The target was a 2Fe-2S iron-sulfur cluster-binding protein from Flavobacteriaceae, with this sequence: MKKITIGESSFEFKKGTSMSDLYDFDTVIPFQCLKGRCGRCLVKTNYGDLGEITSKEKKLLKRLGFSIEEHRLLCQCTLEENSEVLPVLI

The starting binder was a nanobody (VHH): QVQLQESGGGLVQAGGSLRLSCAASGSTSGIDFIGWYRQAPGKQRELLASILFGILIRYADSVKDRFTISRDNAKNTVYLQINSLKPEDTAVYYCNSMIIRTYAEYDDYWGQGTQVTVSS

Backbone model:
């Protein structure tokens, strides 16, 4: 099991679990990507491994003005190691 | 379809100020991102200020103390107040908006730009 920490909340999943599974949990992240509006799952990464980033995710983050070194779209992530993220859109 | 029209540019002396406007028309509901960019001759277009989802305002470090983005939702207009202007601020200023469909699909709209020229 691996742990994802989102602000003051933590959740455990198997390694490789899609972070879109957080949709069913009470988080501060407004997951709207599953409803066709991606971008609201924006987070700042503190540490960990959230899986590979695709060229399409990179393009959107850069177009919105974010560094891909420090930001991800959480709905596009997989939990590969214990990780911590901070919500950006609160 | 969204149409954007910038206005408010011109010639100004160093130390002066301008207020740029970006009027949006057409299918403007669902705009998720609004950004102001500039492009000087021979340089890449750079993001100066943005509003994401109507709540997150960000500025480039180079302008954060001099520029202010704001929005009038009733007029579908976004403003960029640009103060303490320097000759290096001389550029064409562009307004951008986006409707984000998915992480891989978004509609991207640009205005034609407004010229700002700062004399020393």
């Amino acid at each position: 099991m691996k742990k994802i920490t989102i602000g003051e909340s933590s959740f455990e999943f198997k390694k490789g679990t899609s972070m879109s599974d957080l949709y069913d949990f009470d988080t501060v992240i407004p997951f709207q990507c599953l409803k066709g509006r991606c971008g609201r799952c924006l987070v700042k990464t503190n540490y960990g491994d959230l899986g590979e980033i695709t060229s399409k995710e990179k393009k959107l983050l850069k177009r919105l003005g974010f560094s891909i070194e420090e930001h991800r779209l959480l709905c596009q992530c997989t939990l590969e190691e214990n990780s911590e993220v901070l919500p950006v859109l609160i | 379809q969204v149409q954007l029209q910038e206005s408010g540019g011109g010639l100004v002396q160093a130390g002066g100020s301008l207020r740029l406007s970006c009027a949006a028309s057409g299918s403007t509901s669902g705009i998720d991102f609004i950004g102001w960019y500039r492009q000087a001759p021979g340089k890449q277009r750079e993001l100066l200020a943005s509003i994401l989802f109507g709540i997150l305002i960000r500025y480039a470090d180079s302008v954060k103390d001099r520029f202010t983005i704001s929005r009038d939702n009733a007029k579908n207009t976004v403003y960029l107040q640009i103060n303490s202007l320097k000759p290096e601020d001389t550029a064409v200023y562009y307004c951008n908006s986006m409707i984000i469909r998915t992480y891989a699909e978004y509609d991207d709209y640009w205005g034609q730009g407004t010229q700002v020229t700062v004399s020393s």

Residues are numbered sequentially along each chain, not by an antibody scheme. The site combined a target loop spanning Arg37 to Arg40, a helix bearing Leu60, Arg63 and Leu64, and a hydrophobic patch around Phe66 and Leu89. The binder's CDR2 lay over the patch, while CDR3 met the loop and helix. All structures and binding effects described here were computed, not measured.

## Round 1: Thr102Gly

Thr102, in the binder's CDR3, only grazed the target's Gly36, Cys38 and Leu60. Set against the starting design, the Thr102Gly variant was predicted to bind better, and it became the running best. Gly102 formed a backbone-to-backbone hydrogen bond with target Gly36, and binder Glu105 gained a salt bridge to target Lys56, although binder Arg101 lost its backbone bond to target Arg37. Glycine's flexibility probably let CDR3 settle against the target loop.

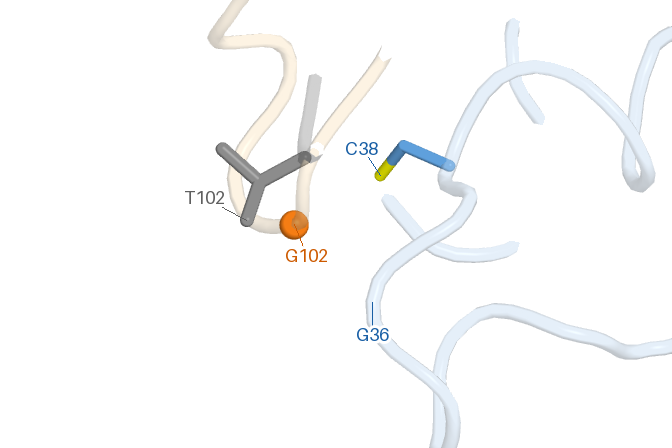
Thr102Gly beside target Gly36 and Cys38, with the old side chain in gray, the new in orange and target residues in blue. Each close-up shows one of several predicted models, with close polar atoms joined by dashes; only those that persist from model to model count as bonds in the text.

## Round 2: Phe53Tyr + Leu56Tyr + Tyr106Ile

In CDR2, Phe53 rested against target Gly39, Arg40 and Leu89, and Leu56 against Leu89. In CDR3, Tyr106 lay along target Lys59, Leu60 and Arg63. The Phe53Tyr + Leu56Tyr + Tyr106Ile form was predicted to grip the target far more tightly, and all three edits were carried forward.

The pose shifted, and binder Asp32 lost its salt bridge to target Arg37. Tyr53 hydrogen-bonded to the backbone of target Cys38. Tyr56 spread across target Leu42, Phe66, His71 and Val88 and hydrogen-bonded to His71, while Ile106 touched only target Arg63. Tyrosine can cover a greasy surface and bond at its polar edge, but this round alone could not apportion the credit.

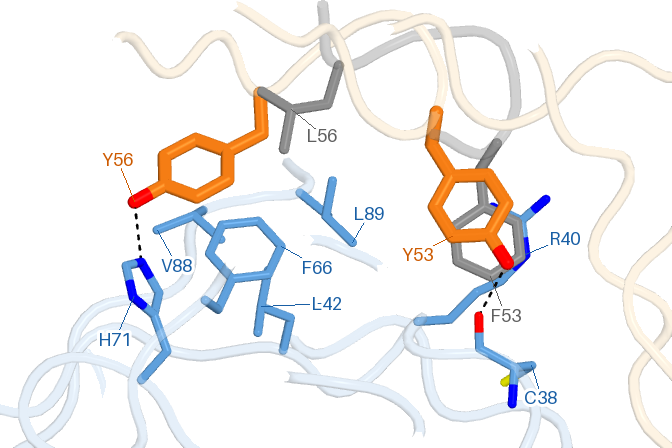
Leu56Tyr and Phe53Tyr with target Cys38, Arg40, Leu42, Phe66, His71, Val88 and Leu89.

## Round 3: Asp108Ile

Asp108, in CDR3, formed a salt bridge with target Arg63. Asp108Ile left the nanobody a weaker predicted binder and was dropped. Isoleucine made no lasting contact, so the likely cost was the loss of the arginine's charged partner.

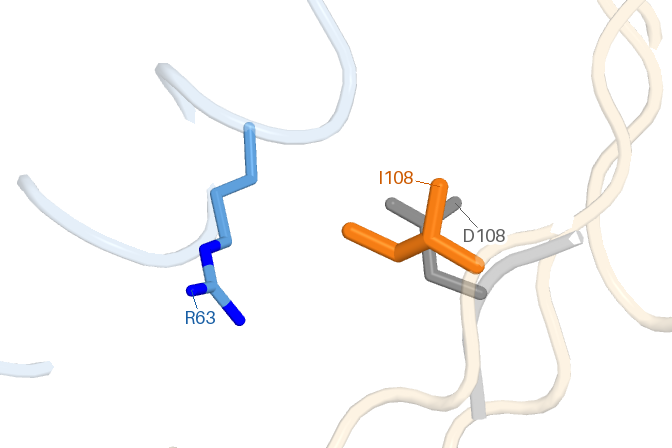
Asp108Ile with target Arg63.

## Round 4: Ile100Met

Ile100, in CDR3, nestled against target Cys38 and Leu64. Ile100Met yielded a far looser binder in the prediction and was not kept. Methionine touched the same residues, but binder Tyr56 lost target Leu42 and its hydrogen bond to His71. The longer, more flexible side chain may have disturbed the seating of CDR2.

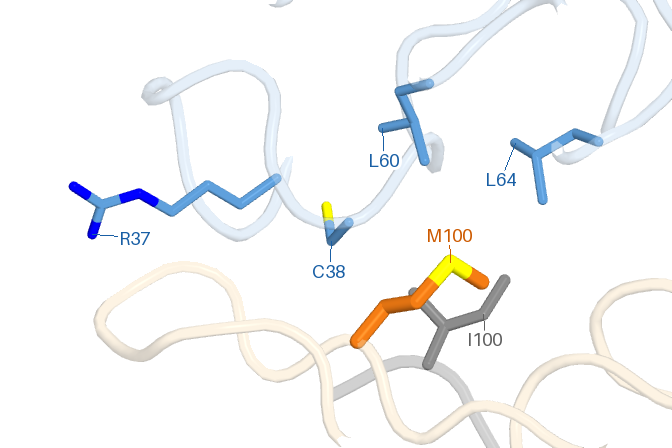
Ile100Met with target Arg37, Cys38, Leu60 and Leu64.

## Round 5: Ile106Asp

Ile106 leaned on target Arg63. For this binder, Ile106Asp was predicted to be roughly binding-neutral, and isoleucine stayed. Aspartate merely brushed target Leu60 and formed no salt bridge, while binder Met98 gained contact with target Leu64. The isoleucine contact therefore appeared dispensable.

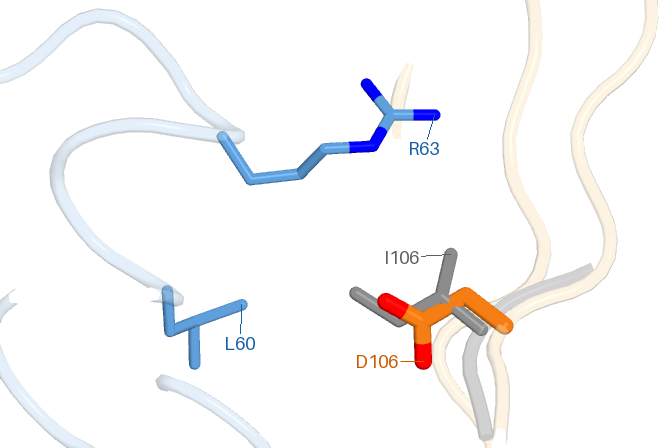
Ile106Asp with target Leu60 and Arg63.

## Round 6: Ile100Val + Arg101Tyr + Tyr103Phe

Within CDR3, Ile100 touched target Cys38 and Leu64, Arg101 skimmed target Arg37, and Tyr103 made a backbone hydrogen bond to that arginine. Against the running best, the predicted binding of Ile100Val + Arg101Tyr + Tyr103Phe was far inferior, and the edits were discarded. The variant could not be placed reliably on the target, so neither its contacts nor the responsible edit could be identified.

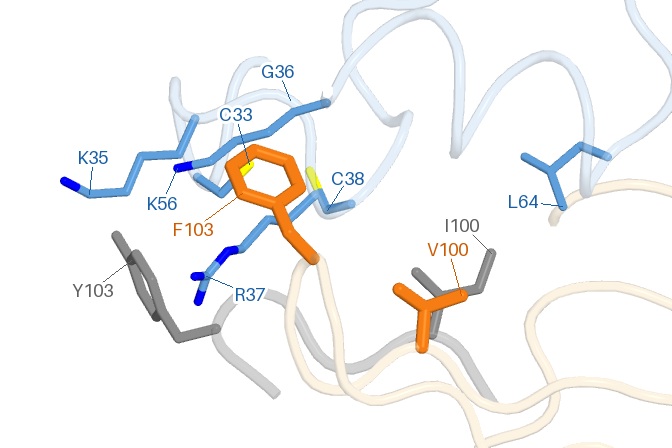
Tyr103Phe and Ile100Val, laid onto the earlier design's pose, with target Cys33, Lys35 to Cys38, Lys56 and Leu64.

## Round 7: Asp32Arg

Asp32, in CDR1, had no persistent target contact in the running best. The Asp32Arg form was expected to grip less tightly and was set aside. Arginine made no stable contact either. Repulsion from nearby target Arg40 was possible, but the contacts did not explain the loss.

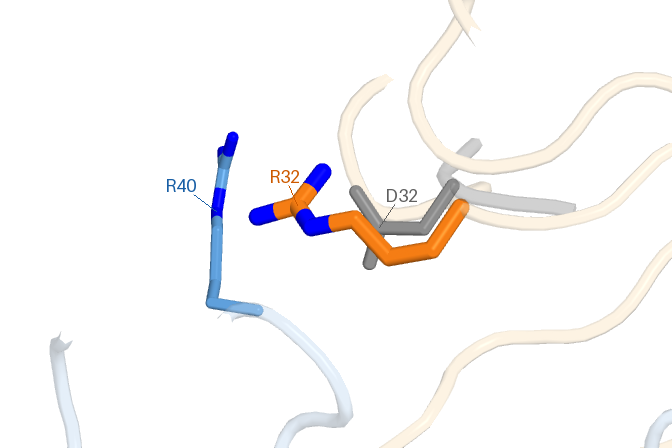
Asp32Arg with target Arg40.

## Round 8: Ile106Glu

The contact at stake was again that of Ile106 with target Arg63. Ile106Glu left the nanobody about an equally good binder by prediction, and was not adopted. Despite its longer reach, glutamate behaved like aspartate, grazing target Leu60 without pairing with Arg63. An acid here seemed tolerated but unrewarded.

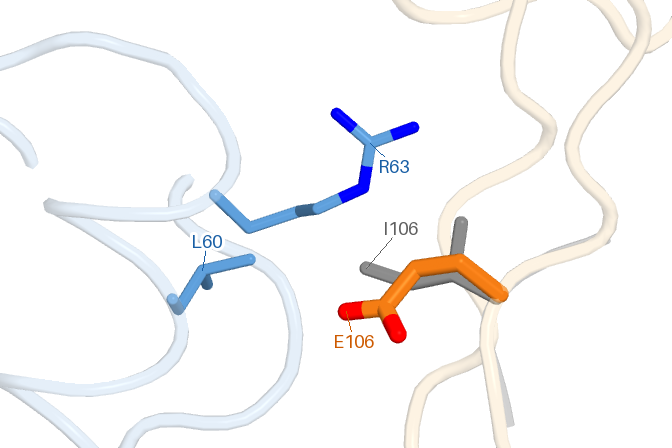
Ile106Glu with target Leu60 and Arg63.

## Round 9: Tyr56Leu

Tyr56 covered target Leu42, Phe66, His71 and Val88 and hydrogen-bonded to His71. Tyr56Leu yielded a far looser modelled binder, so tyrosine remained. Leucine reached only Phe66 and Val88, lacking both the breadth of the ring and its hydroxyl. This single reversion suggested that Tyr56 supplied much of the gain in round 2.

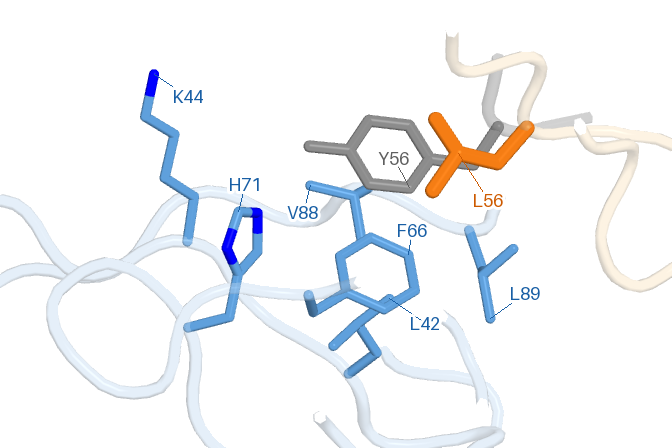
Tyr56Leu with target Leu42, Lys44, Phe66, His71, Val88 and Leu89.

## Round 10: Tyr53Phe

Tyr53 hydrogen-bonded to the backbone of target Cys38 and lay against Arg40 and Leu89. Tyr53Phe hindered predicted binding and was rejected. Phenylalanine kept Arg40 and Leu89 and added Gly39, but the hydrogen bond vanished, and neighbouring binder Leu52 lost target Leu64 and Leu89. The hydroxyl probably anchored the ring and helped position CDR2.

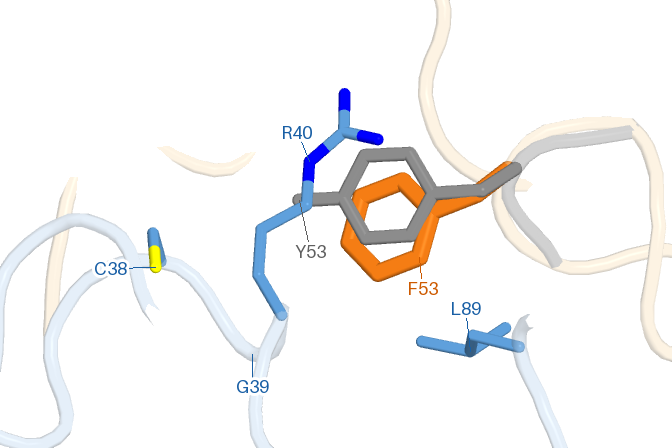
Tyr53Phe with target Cys38, Gly39, Arg40 and Leu89.

## Round 11: Tyr103Val

Tyr103, in CDR3, made a backbone hydrogen bond to target Arg37. The Tyr103Val variant was computed to be far inferior to the running best in binding and was dropped. Valine instead met target Lys56, Leu60 and Gln76 in a shifted pose, where binder Tyr56 lost target Leu42 and Phe66. Branching close to the backbone may have reshaped CDR3, gaining local contacts at the expense of CDR2.

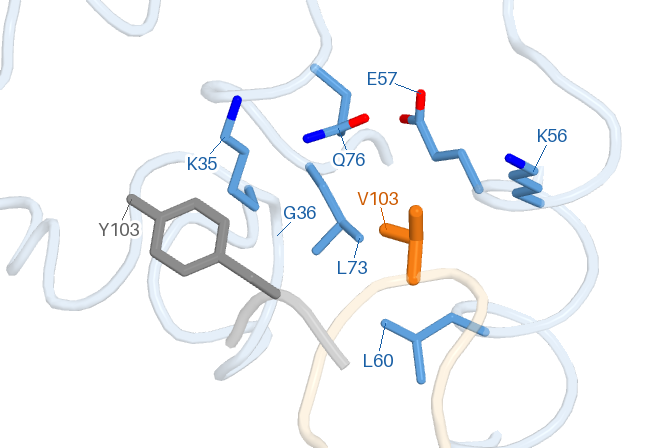
Tyr103Val, with the old binder laid onto the new pose, among target Lys35, Gly36, Lys56, Glu57, Leu60, Leu73 and Gln76.

## Round 12: Tyr53Phe + Gly102Thr + Ile106Phe

Tyr53 bonded to the backbone of target Cys38, Gly102 lightly touched target Cys33, Arg37 and Cys38, and Ile106 met target Arg63. The Tyr53Phe + Gly102Thr + Ile106Phe form was predicted to grip far less tightly and was not retained. The pose moved and the Cys38 bond disappeared. Thr102 only skimmed Arg37, while Phe106 contacted target Leu60 and Arg63. Undoing two favourable substitutions plausibly contributed, but the three effects could not be separated.

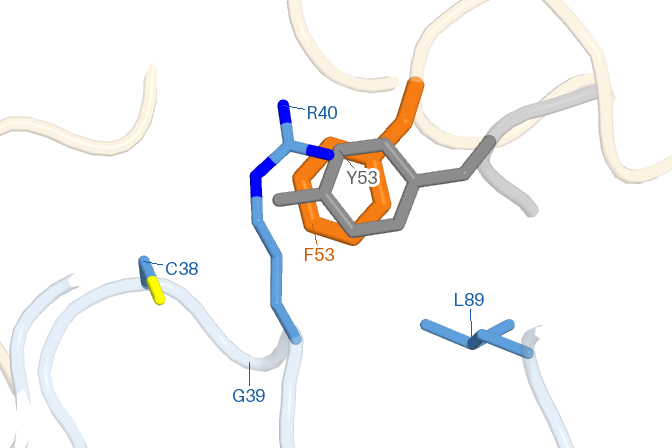
Tyr53Phe with target Cys38, Gly39, Arg40 and Leu89.

## Round 13: Ala104Gln

Ala104, in CDR3, made only glancing contact with target Arg37. Ala104Gln left predicted binding about as good as before, and alanine was retained. Glutamine touched Arg37 just as faintly, suggesting that its extra atoms pointed into solvent.

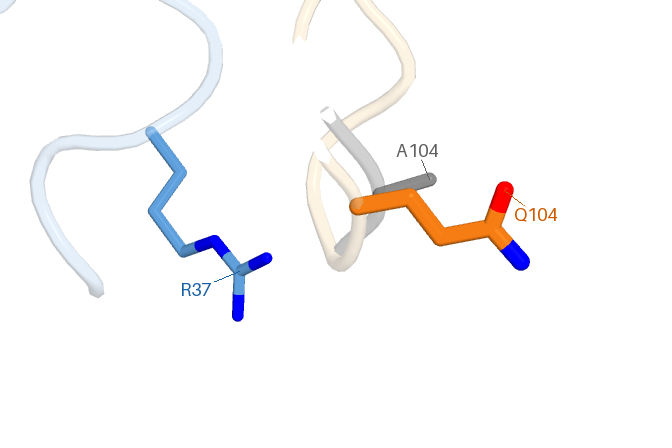
Ala104Gln with target Arg37.

## Round 14: Ile106Trp

Ile106 still rested on target Arg63. Applied to this binder, Ile106Trp yielded a far looser predicted complex and was discarded. Tryptophan spanned target Lys59, Leu60 and Arg63, but the pose shifted and binder Tyr56 lost target Leu42 and His71. The bulky ring probably levered the binder away from more valuable contacts.

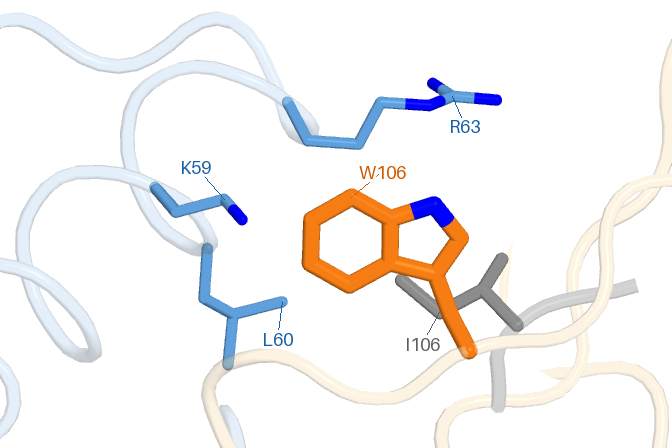
Ile106Trp with target Lys59, Leu60 and Arg63.

## Round 15: Leu52Thr + Ile55Phe + Met98Trp

In CDR2, Leu52 sat against target Leu64, Phe66 and Leu89, and Ile55 against Leu89. Met98, in CDR3, brushed target Arg63 and Leu64. Leu52Thr + Ile55Phe + Met98Trp greatly hindered predicted binding, and none was kept. No dependable pose emerged. A polar residue on the hydrophobic patch or crowding by the larger rings could have been responsible, but no edit was isolated.

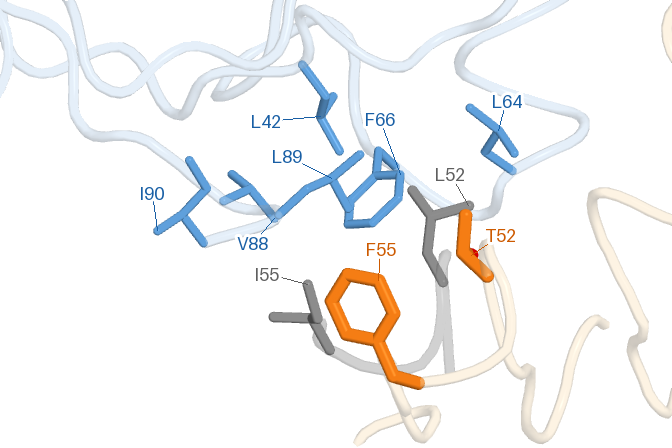
Leu52Thr and Ile55Phe with target Leu42, Leu64, Phe66, Val88, Leu89 and Ile90.

## Round 16: Tyr56Ile

Tyr56 bridged target Leu42, Phe66 and Val88 to its hydrogen-bond partner, His71. Compared with the running best, Tyr56Ile showed far inferior predicted binding and was rejected. Its placement was too uncertain to assign contacts. Together with the leucine result, this implied that an aliphatic side chain could not replace tyrosine's ring and hydroxyl.

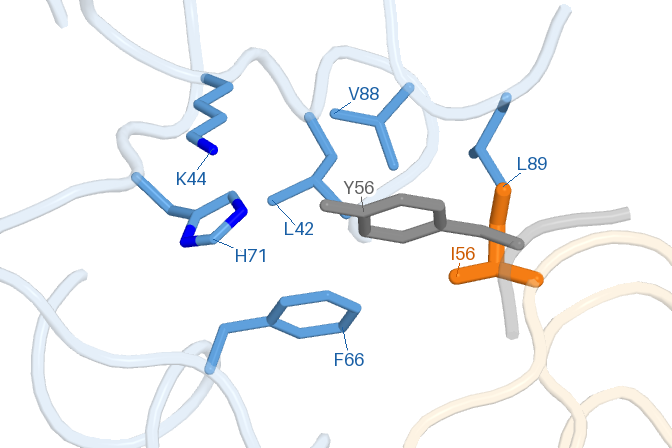
Tyr56Ile with target Leu42, Lys44, Phe66, His71, Val88 and Leu89.

## Round 17: Gly30Ala

Gly30, in CDR1, made no sustained contact with the target. The Gly30Ala form was expected to grip about as tightly, and glycine stayed. Alanine was equally detached, so its methyl group apparently had nothing to engage or obstruct.

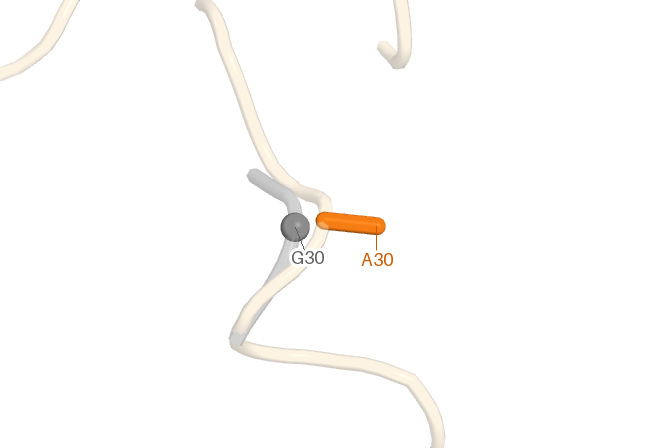
Gly30Ala, with no target residue close enough to be drawn.

## Round 18: Tyr53Phe + Tyr56Leu + Ile106Phe

Tyr53 and Tyr56 hydrogen-bonded to target Cys38 and His71, respectively, and Ile106 touched target Arg63. Tyr53Phe + Tyr56Leu + Ile106Phe left a weaker predicted binder, and the running best stood. Both bonds were lost, but Phe106 lay along target Lys59, Leu60 and Arg63, and binder Tyr37 and Asn96 gained hydrogen bonds to Arg63. These may have partly compensated, since the loss was smaller than with Tyr56Leu alone. The effects evidently did not simply add.

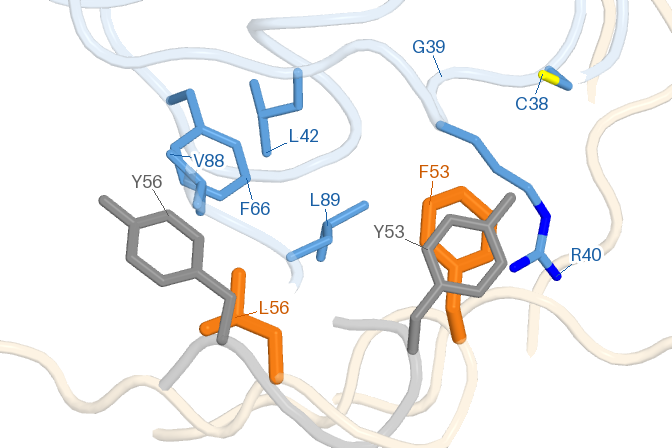
Tyr56Leu and Tyr53Phe with target Cys38, Gly39, Arg40, Leu42, Phe66, Val88 and Leu89.

## Round 19: Asp32Asn

Asp32 remained without a steady partner on the target. Asp32Asn yielded a tighter predicted binder and became the running best. Asparagine made no lasting contact itself, although binder Met98 gained target Leu64 and binder Gly102 gained a backbone hydrogen bond to target Arg37. The same gains had accompanied the neutral Ile106Asp, so they did not explain the improvement. Since arginine had fared worse, the position may simply have suited a small, uncharged residue.

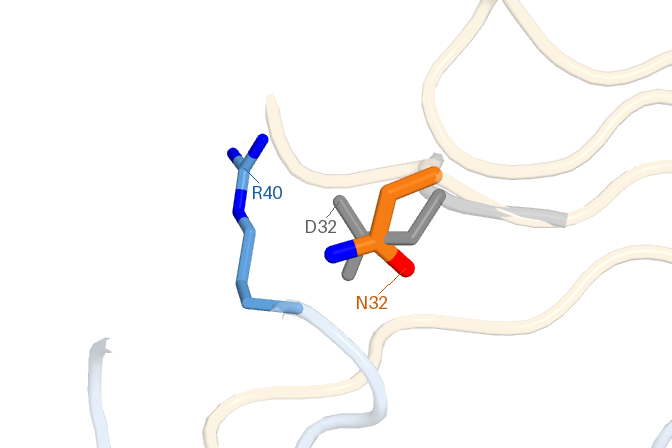
Asp32Asn with target Arg40.

## The design and its target

The best design overall carried Asp32Asn + Phe53Tyr + Leu56Tyr + Thr102Gly + Tyr106Ile and was predicted to bind far better than the start, with a confidently modelled interface. Its sequence was: QVQLQESGGGLVQAGGSLRLSCAASGSTSGINFIGWYRQAPGKQRELLASILYGIYIRYADSVKDRFTISRDNAKNTVYLQINSLKPEDTAVYYCNSMIIRGYAEIDDYWGQGTQVTVSS

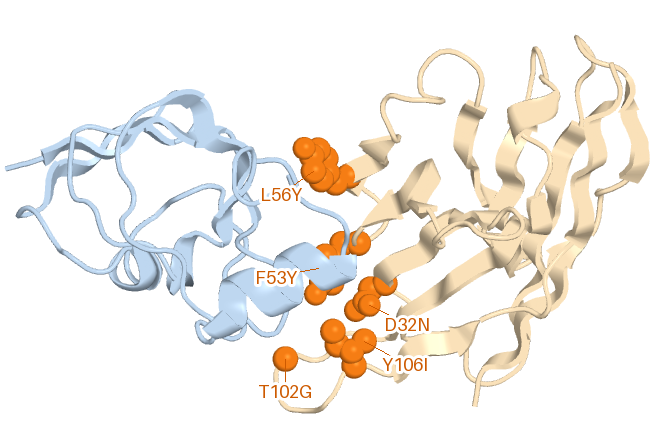
The final complex, with the target in pale blue, the binder in pale orange and side chains that differ from the start as orange spheres.

The predictions favoured an interface carried by CDR2. Binder position 56 called for tyrosine, covering target Leu42, Phe66 and Val88 and bonding to His71, and position 53 for another, bonding to the backbone of target Cys38. Around them, binder Phe33, Leu52, Ile55 and Met98 covered the hydrophobic surface at target Leu64, Phe66 and Leu89, and binder Arg58 paired with target Glu70, although none was tested alone.

In CDR3, the predictions favoured isoleucine at 100 against target Cys38, glycine at 102 and tyrosine at 103 beside the target's Arg37 loop, and aspartate at 108 opposite target Arg63. In CDR1, asparagine at 32 was preferred to either charged residue tried. Binder positions 30 and 104 accepted the changes tested, and 106 accepted isoleucine or an acid. The predictions argued against removing either CDR2 hydroxyl or the Arg63 salt bridge, and against methionine at 100, valine at 103 and tryptophan at 106, each of which cost Tyr56 part of its hold on the target.